Side-chain replacements in a minibinder against a YlxR domain-containing protein

The target is a YlxR domain-containing protein from Lactobacillales.

Target sequence: MAQRKIPMRKDIVTGEMVPKKELVRVVKNKEGEVSIDPSGKKSGRGAYIHLNVDVAKKAKVDKTFDKTFGISISDDFYDELIAYVDHQVERAKLFGNGK

Starting binder sequence: MEKEIKELRELKKKYKKKIRSRLKKLRKAKTPKEKKERKFKAYEALFFMQIKGMQYKRKLARMGANEEAKKALEEYKKAIEELEKEVEREIAAN

The predicted pose of the binder on its target:
Amino acid sequence: MAQRKIPMRKDIVTGEMVPKKELVRVVKNKEGEVSIDPSGKKSGRGAYIHLNVDVAKKAKVDKTFDKTFGISISDDFYDELIAYVDHQVERAKLFGNGK
Amino acid sequence: MEKEIKELRELKKKYKKKIRSRLKKLRKAKTPKEKKERKFKAYEALFFMQIKGMQYKRKLARMGANEEAKKALEEYKKAIEELEKEVEREIAAN
């Protein structure tokens, strides 16, 4: 598996380049609605963070997606994101990435 | 708003059925691998039930949740609490 064949995206919280498979995509659609995009196929402007609970928590504290998307995002969305990341980290421990 | 309340109450029913079905499969697991996987699937159904609850709570709040909406959200939360206890009991037994 060559690194040149693996898409890389910037984790907007840490600034590190991370393989796309280890990232969570958050998307802002044309209506300004923000959602988690597990498939990577949702239309809109995407931003990525590492699949890591501490990174997701830091995004909430710093309002990283608010700054990136130029909008106000509710604490409820950040709480959903943290819960989703926590679940996906546990899933990866049991089944590996990609399931 | 009546549509969203109906959807939430239907979702509650669907998750109760789904989780209990997965607990039935857990009770029938024969190998340690099957047990591990079926335990996770039961927890996963609870997790997505909670996520849907958060999404509906946010949506109803934006719409100006009335008393029936607040009641439906509380019913959903109590169903989650009940199902959490059911899942924990089955996991401890298997």
């Amino acid at each position: 598996m060559a690194q040149r064949k693996i898409p890389m995206r910037k984790d907007i919280v840490t600034g590190e380049m991370v393989p796309k498979k280890e990232l969570v995509r958050v998307v802002k659609n044309k209506e300004g609605e923000v959602s988690i995009d597990p498939s990577g196929k949702k239309s809109g402007r995407g931003a990525y963070i590492h699949l890591n609970v501490d990174v997701a928590k830091k995004a909430k504290v710093d309002k990283t997606f608010d700054k990136t998307f130029g909008i106000s995002i509710s604490d409820d969305f950040y709480d959903e994101l943290i819960a989703y990341v926590d679940h996906q980290v546990e899933r990866a421990k049991l089944f590996g990435n990609g399931k | 708003m009546e549509k969203e309340i109906k959807e939430l109450r239907e979702l509650k029913k669907k998750y109760k059925k789904k989780i209990r079905s997965r607990l039935k499969k857990l009770r029938k697991a024969k190998t340690p691998k099957e047990k591990k996987e079926r335990k996770f699937k039961a927890y996963e159904a609870l997790f997505f039930m909670q996520i849907k609850g958060m999404q509906y709570k946010r949506k109803l709040a934006r719409m100006g949740a009335n008393e029936e909406a607040k009641k439906a959200l509380e019913e959903y939360k109590k169903a989650i609490e009940e199902l959490e206890k059911e899942v924990e009991r089955e996991i401890a037994a298997n």

All structures and outcomes here are computed predictions, and none rests on a binding measurement.

Problem: Binder Phe40 lies against target His87, Arg91, Leu94 and Phe95, while binder Glu44 hydrogen-bonds to that histidine and forms a salt bridge with that arginine. What do Phe40Trp and Glu44Thr do together?

Solution: The calculation strongly disfavors this mutant, and the starting design remains the parent sequence. The binder can no longer be placed reliably on the target. Tryptophan may be too bulky, and threonine is short and uncharged, but their effects cannot be separated.

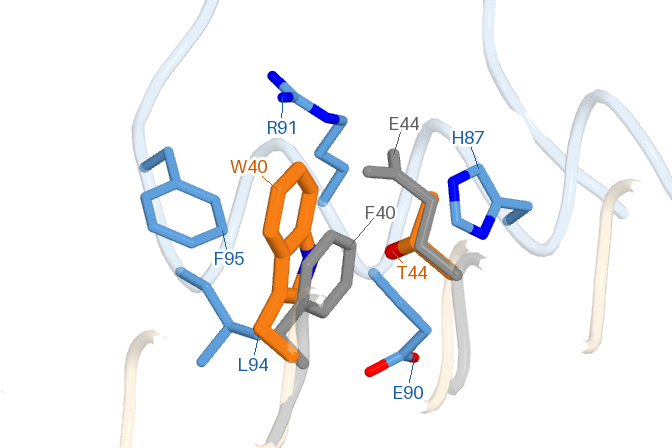
Phe40Trp and Glu44Thr, overlaid on the earlier pose near target His87, Arg91, Leu94 and Phe95, with old side chains gray, new ones orange and target residues blue. In every panel, a dashed line is a polar contact in that particular model; the description keeps to bonds found in a majority of the models.

Problem: Leu23 in the binder's first helix and Ile91 in its third make no lasting contact with the target. How do Leu23Phe and Ile91Val fare?

Solution: Predicted affinity increases, and both replacements enter the parent sequence. Neither new residue engages the target, so contacts do not explain the gain. One or both may improve how the binder's helices fit together.

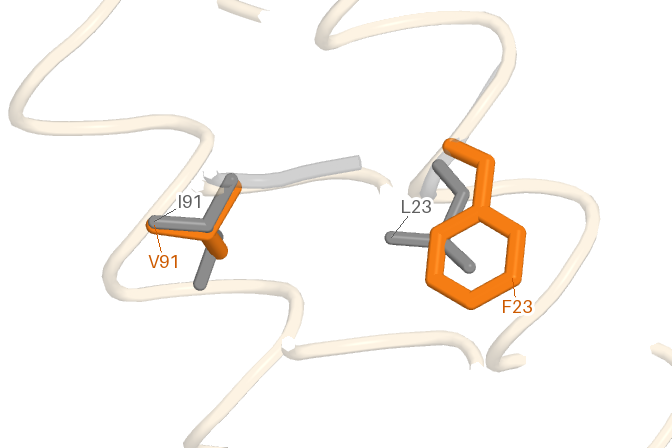
Leu23Phe and Ile91Val, with the earlier binder overlaid on the mutant's pose.

Problem: Binder Lys41 touches target Phe95 and sits near target Arg91, while binder Tyr43 has no regular partner on the target. What follows from Lys41Met with Tyr43Lys?

Solution: The pair is favored by the calculation and is carried forward. Met41 keeps the contact with target Phe95, and Lys43 stays out of the interface. Methionine plausibly helps by removing a positive charge beside the target's arginine, although neither replacement is tested alone.

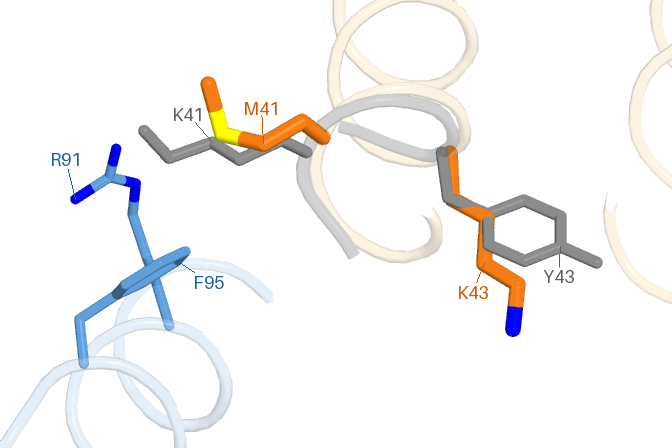
Lys41Met and Tyr43Lys, with target Arg91 and Phe95.

Problem: Binder Phe47 rests on target Ala83, Tyr84 and His87. Binder Arg58 lies against target Asp76 and Phe77 and forms a salt bridge with Glu80. What happens with Phe47Leu and Arg58Ala?

Solution: Predicted affinity decreases, so the parent sequence stands. Leu47 loses target Ala83, Ala58 only grazes target Glu33, and binder Gln55 lets go of target Glu80. Binder Ile51 and Met54 gain contacts, but these apparently cannot make up for the missing ring and salt bridge.

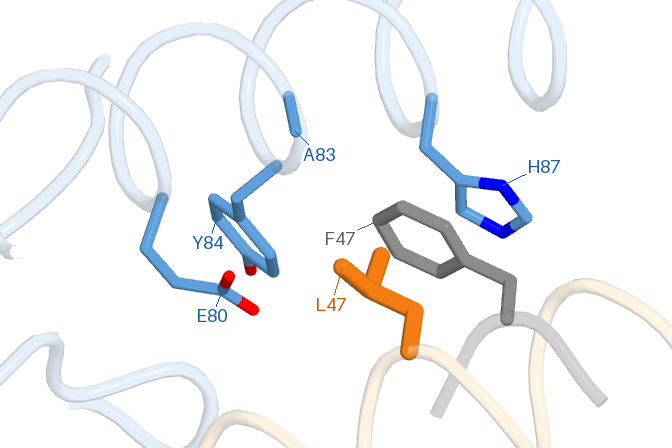
Phe47Leu, with target Glu80, Ala83, Tyr84 and His87.

Problem: Binder Ile51 sits against the acidic target residue Glu80. What is the effect of Ile51Arg alone?

Solution: The calculation disfavors it, and it is dropped. Arg51 does form a salt bridge with target Glu80, but binder Gln55 loses its hydrogen bond to that residue and binder Arg58 no longer rests on target Asp76. The new arginine seems to compete for a glutamate that already has partners.

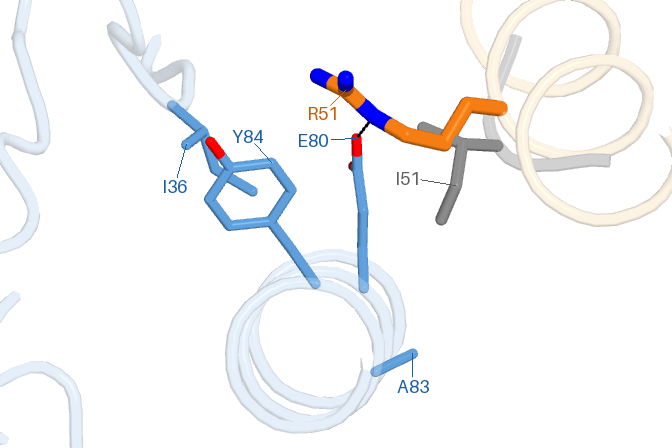
Ile51Arg, with target Ile36, Glu80, Ala83 and Tyr84.

Problem: Binder Pro32 makes no consistent target contact, whereas Arg58 meets target Asp76, Phe77 and Glu80. How does a mutant with Pro32Glu and Arg58Ser compare with the parent sequence?

Solution: Its predicted affinity decreases sharply, and neither replacement is kept. Glu32 finds no partner, Ser58 merely brushes target Asp76, and binder Met54 loses target Glu80. Removing a long, positive side chain from this acidic patch is the likelier cause, though replacing the proline may also matter.

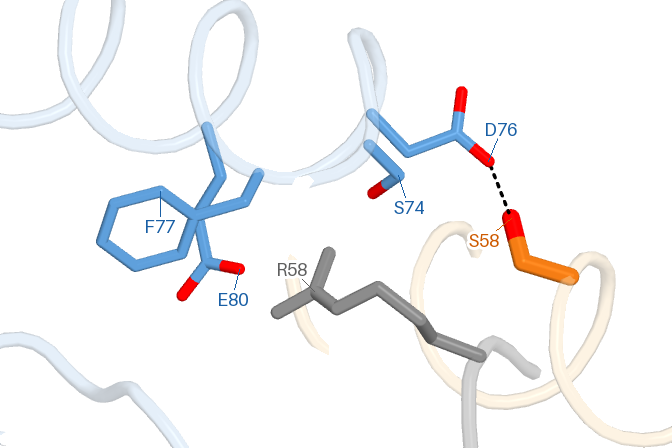
Arg58Ser, with target Ser74, Asp76, Phe77 and Glu80.

Problem: Binder Ile51 contacts target Glu80, and binder Arg62 just reaches target Glu33. What comes of Ile51Leu with Arg62Met?

Solution: Predicted affinity is essentially unchanged, and the parent sequence is retained. Leu51 leans on target Tyr84 instead, Met62 has no lasting partner, and binder Arg58 slips off target Asp76. The gains and losses may be minor, or may cancel.

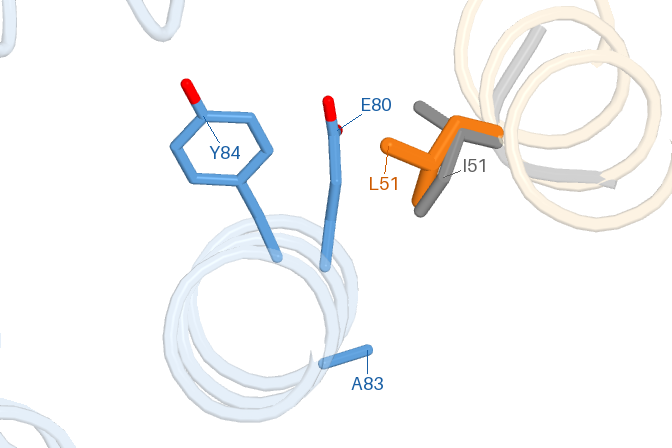
Ile51Leu, with target Glu80, Ala83 and Tyr84.

Problem: Binder Lys36 touches target Leu94, and binder Phe40 nestles among target His87, Arg91, Leu94 and Phe95. What do Lys36Glu and Phe40Arg bring?

Solution: This mutant is heavily disfavored and is set aside. No dependable binding arrangement emerges, so the new contacts are unknown. An arginine at position 40 would put a positive charge into a largely nonpolar site beside target Arg91, a plausible mismatch, though Lys36Glu may contribute.

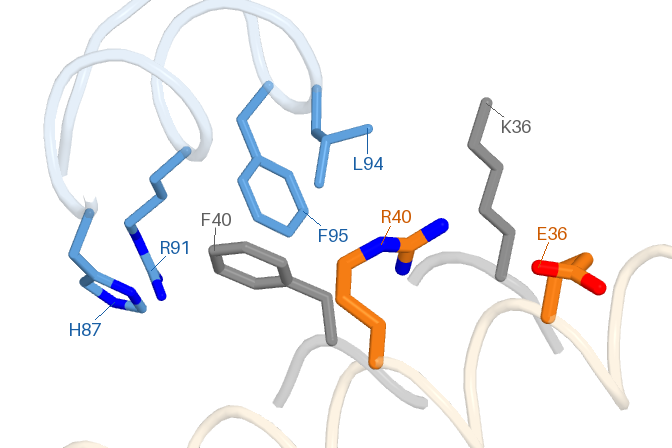
Phe40Arg and Lys36Glu, with target His87, Arg91, Leu94 and Phe95.

Problem: Binder Phe40 covers the target helix around Leu94 and Phe95, and binder Arg58 meets its other end around Asp76 and Glu80. What results from Phe40Leu with Arg58Ser?

Solution: There is a large decrease in predicted affinity, and the parent sequence stays. The binder's position becomes uncertain. Both ends of the interface may loosen at once, but Arg58Ser also appears in an earlier strongly disfavored mutant, so the cost of leucine itself is unknown.

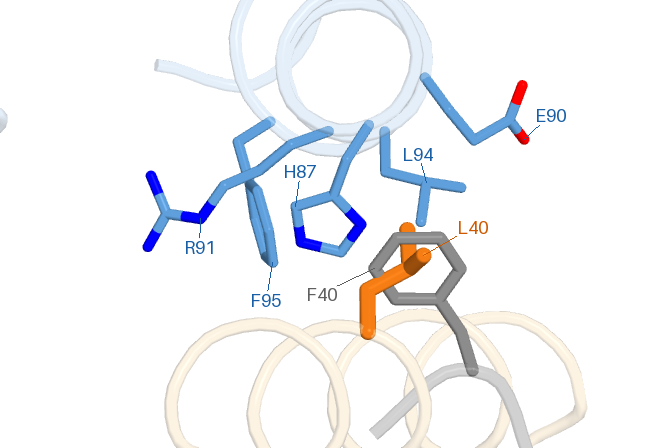
Phe40Leu, with target His87, Glu90, Arg91, Leu94 and Phe95.

Problem: Binder Glu37 lies against target Phe95, and binder Gln55 hydrogen-bonds to target Glu80. How does the calculation treat Glu37Gln with Gln55Arg?

Solution: It disfavors the pair, which is not kept. Gln37 holds on to target Phe95 and adds a hydrogen bond to the backbone of Leu94. Arg55 forms a salt bridge with target Glu80 but approaches target Lys42, and binder Arg58 loses target Phe77. Repulsion from the lysine and disturbance of Arg58 may outweigh the new bonds.

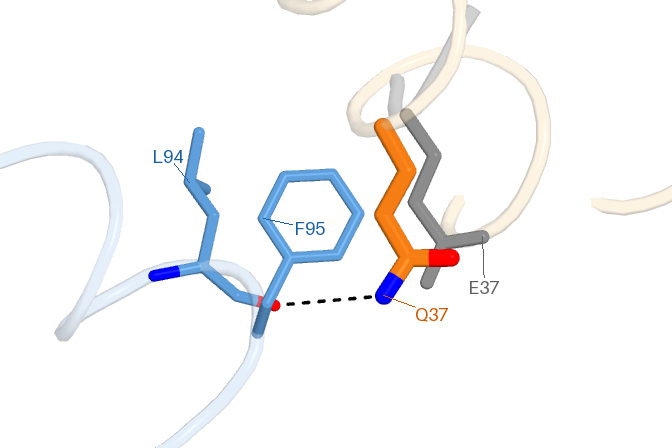
Glu37Gln, with target Leu94 and Phe95.

Problem: Binder Glu44 bonds with target His87 and Arg91, and binder Arg58 pairs with target Glu80. Where do Glu44Trp and Arg58Asn lead?

Solution: Predicted affinity decreases steeply, leaving the parent sequence in place. The modelled complex is too uncertain for its contacts to be read. Both new side chains are neutral, so losing the salt bridges is a reasonable explanation, perhaps compounded by tryptophan's bulk.

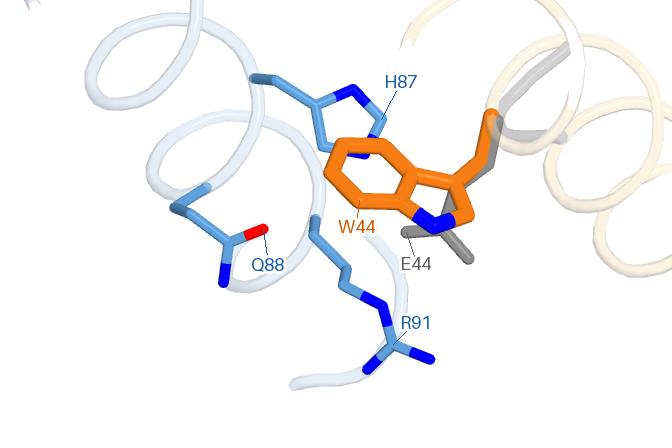
Glu44Trp, overlaid on the earlier pose, with target His87, Gln88 and Arg91.

Problem: The ring of binder Phe47 spans target Ala83, Tyr84 and His87. What does Phe47Leu do by itself?

Solution: The replacement is disfavored by the calculation and is discarded. Leu47 retains only target His87. With nothing else changed, the loss belongs to this position, and it suggests that the broad aromatic ring covers a surface that the smaller leucine cannot.

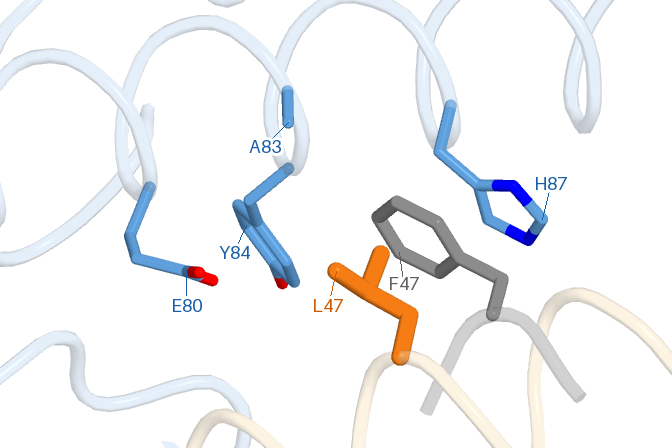
Phe47Leu, with target Glu80, Ala83, Tyr84 and His87.

Problem: Binder Glu37 touches target Phe95, and binder Glu44 engages target His87 and Arg91. What is predicted for Glu37Gly with Glu44Arg?

Solution: Computed affinity decreases greatly, and the mutant goes no further. The binder finds no trustworthy placement. Arg44 would face target Arg91 with a like charge, and glycine may weaken the binder's helix, so either could be responsible.

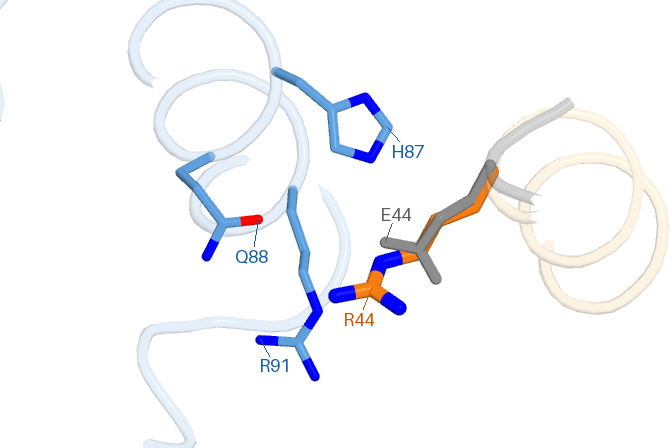
Glu44Arg, with target His87, Gln88 and Arg91.

Problem: Gly53 lies in the binder's second helix, the one facing the target, but has no stable contact with the target itself. Does Gly53Ala make a difference?

Solution: Predicted affinity increases, and Ala53 joins the parent sequence. The alanine makes no lasting target contact either, so the reason must be inferred. Alanine generally suits helices better than glycine does, and it may steady the helix that presents the binding residues.

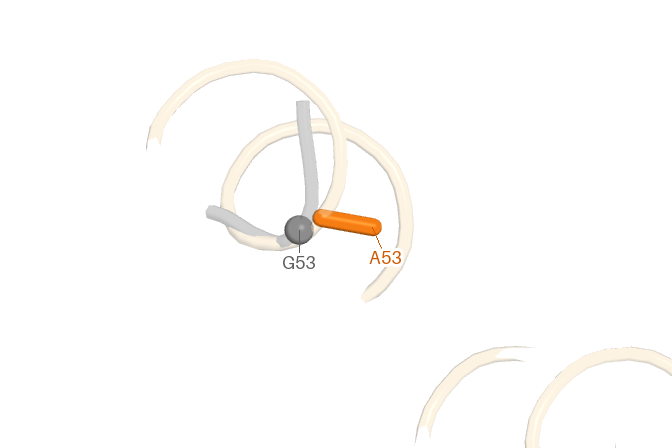
Gly53Ala in the binder.

Problem: Binder Glu37 now touches target Leu94 as well as Phe95, and binder Glu44 still bonds with target His87 and Arg91. How do Glu37Gln and Glu44Ala fare?

Solution: The calculation disfavors them by a wide margin, and neither is adopted. Gln37 again hydrogen-bonds to the backbone of target Leu94, and binder Arg58 again loses target Phe77. Ala44 only skims target His87, with no hydrogen bond or salt bridge. The earlier mutant containing Glu37Gln suffers less, which points to the missing Glu44 without isolating it.

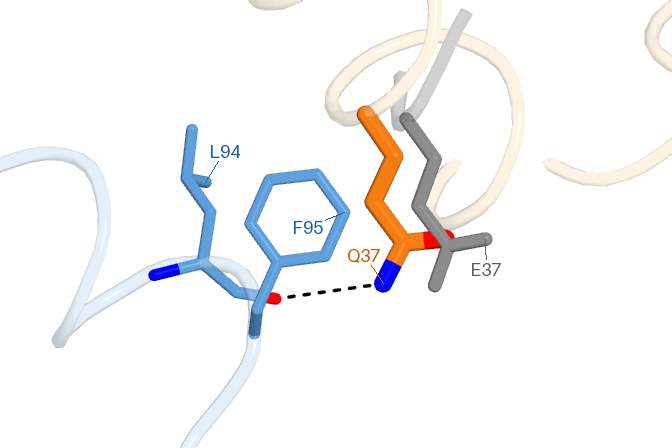
Glu37Gln, with target Leu94 and Phe95.

Problem: Binder Ile51 still rests against target Glu80. What happens when Ile51Leu is the only replacement?

Solution: The calculation shows no real preference, and isoleucine stays. Leu51 again contacts target Tyr84 in place of Glu80, so this position appears to accept either aliphatic shape.

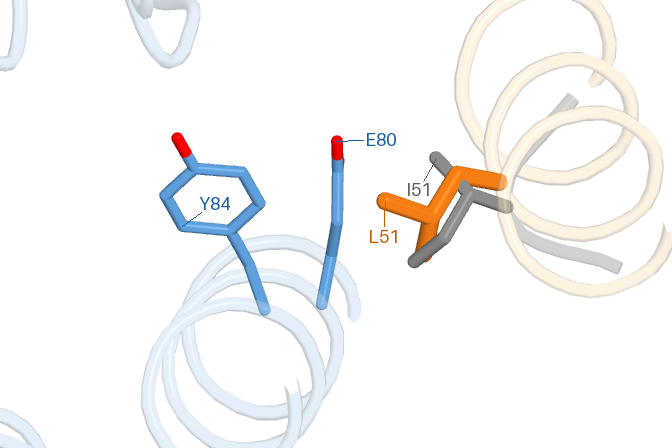
Ile51Leu, with target Glu80 and Tyr84.

The best design overall carries Leu23Phe, Lys41Met, Tyr43Lys, Gly53Ala and Ile91Val. The calculation strongly favors it over the starting design and models its interface with confidence.

Final binder sequence: MEKEIKELRELKKKYKKKIRSRFKKLRKAKTPKEKKERKFMAKEALFFMQIKAMQYKRKLARMGANEEAKKALEEYKKAIEELEKEVEREVAAN

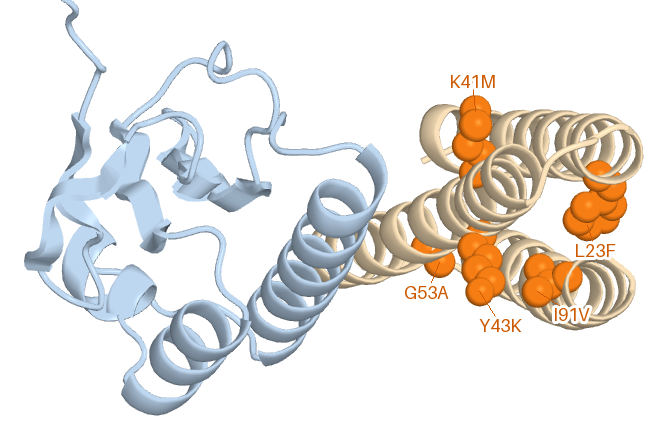
The whole final complex, with the target pale blue, the binder pale orange and side chains that differ from the start as orange spheres.

The predictions favor a binder that lays its second helix along the target helix running from Asp76 to Phe95. At one end, binder Phe40 sits among target His87, Glu90, Arg91, Leu94 and Phe95, supported by binder Lys36 and Glu37. Binder Glu44 supplies an acidic partner for target His87 and Arg91. Every mutant that changes Phe40 or Glu44 is strongly disfavored, although each also carries another replacement.

In the middle, the favored design sets the aromatic rings of binder Phe47 and Phe48 against target Tyr84 and His87. Leucine is a poorer choice at position 47, and position 48 is untested. At the acidic end, the predictions favor isoleucine or leucine at binder position 51, with Met54, Gln55 and Arg58 gathered around target Glu80. Arg58 also hydrogen-bonds to the backbone of target Asp76. Binder Arg62 pairs with target Glu33 in the final model, though an earlier mutant lacking it is about as well favored as its parent sequence.

The predicted gains come from mutants that leave the main contacts intact: they include a neutral side chain at binder position 41, a helix-forming alanine at 53, and changes away from the interface. The calculations argue against positive charge near target Arg91, against shortening binder Arg58, and against crowding more arginines around target Glu80, even when a new salt bridge forms.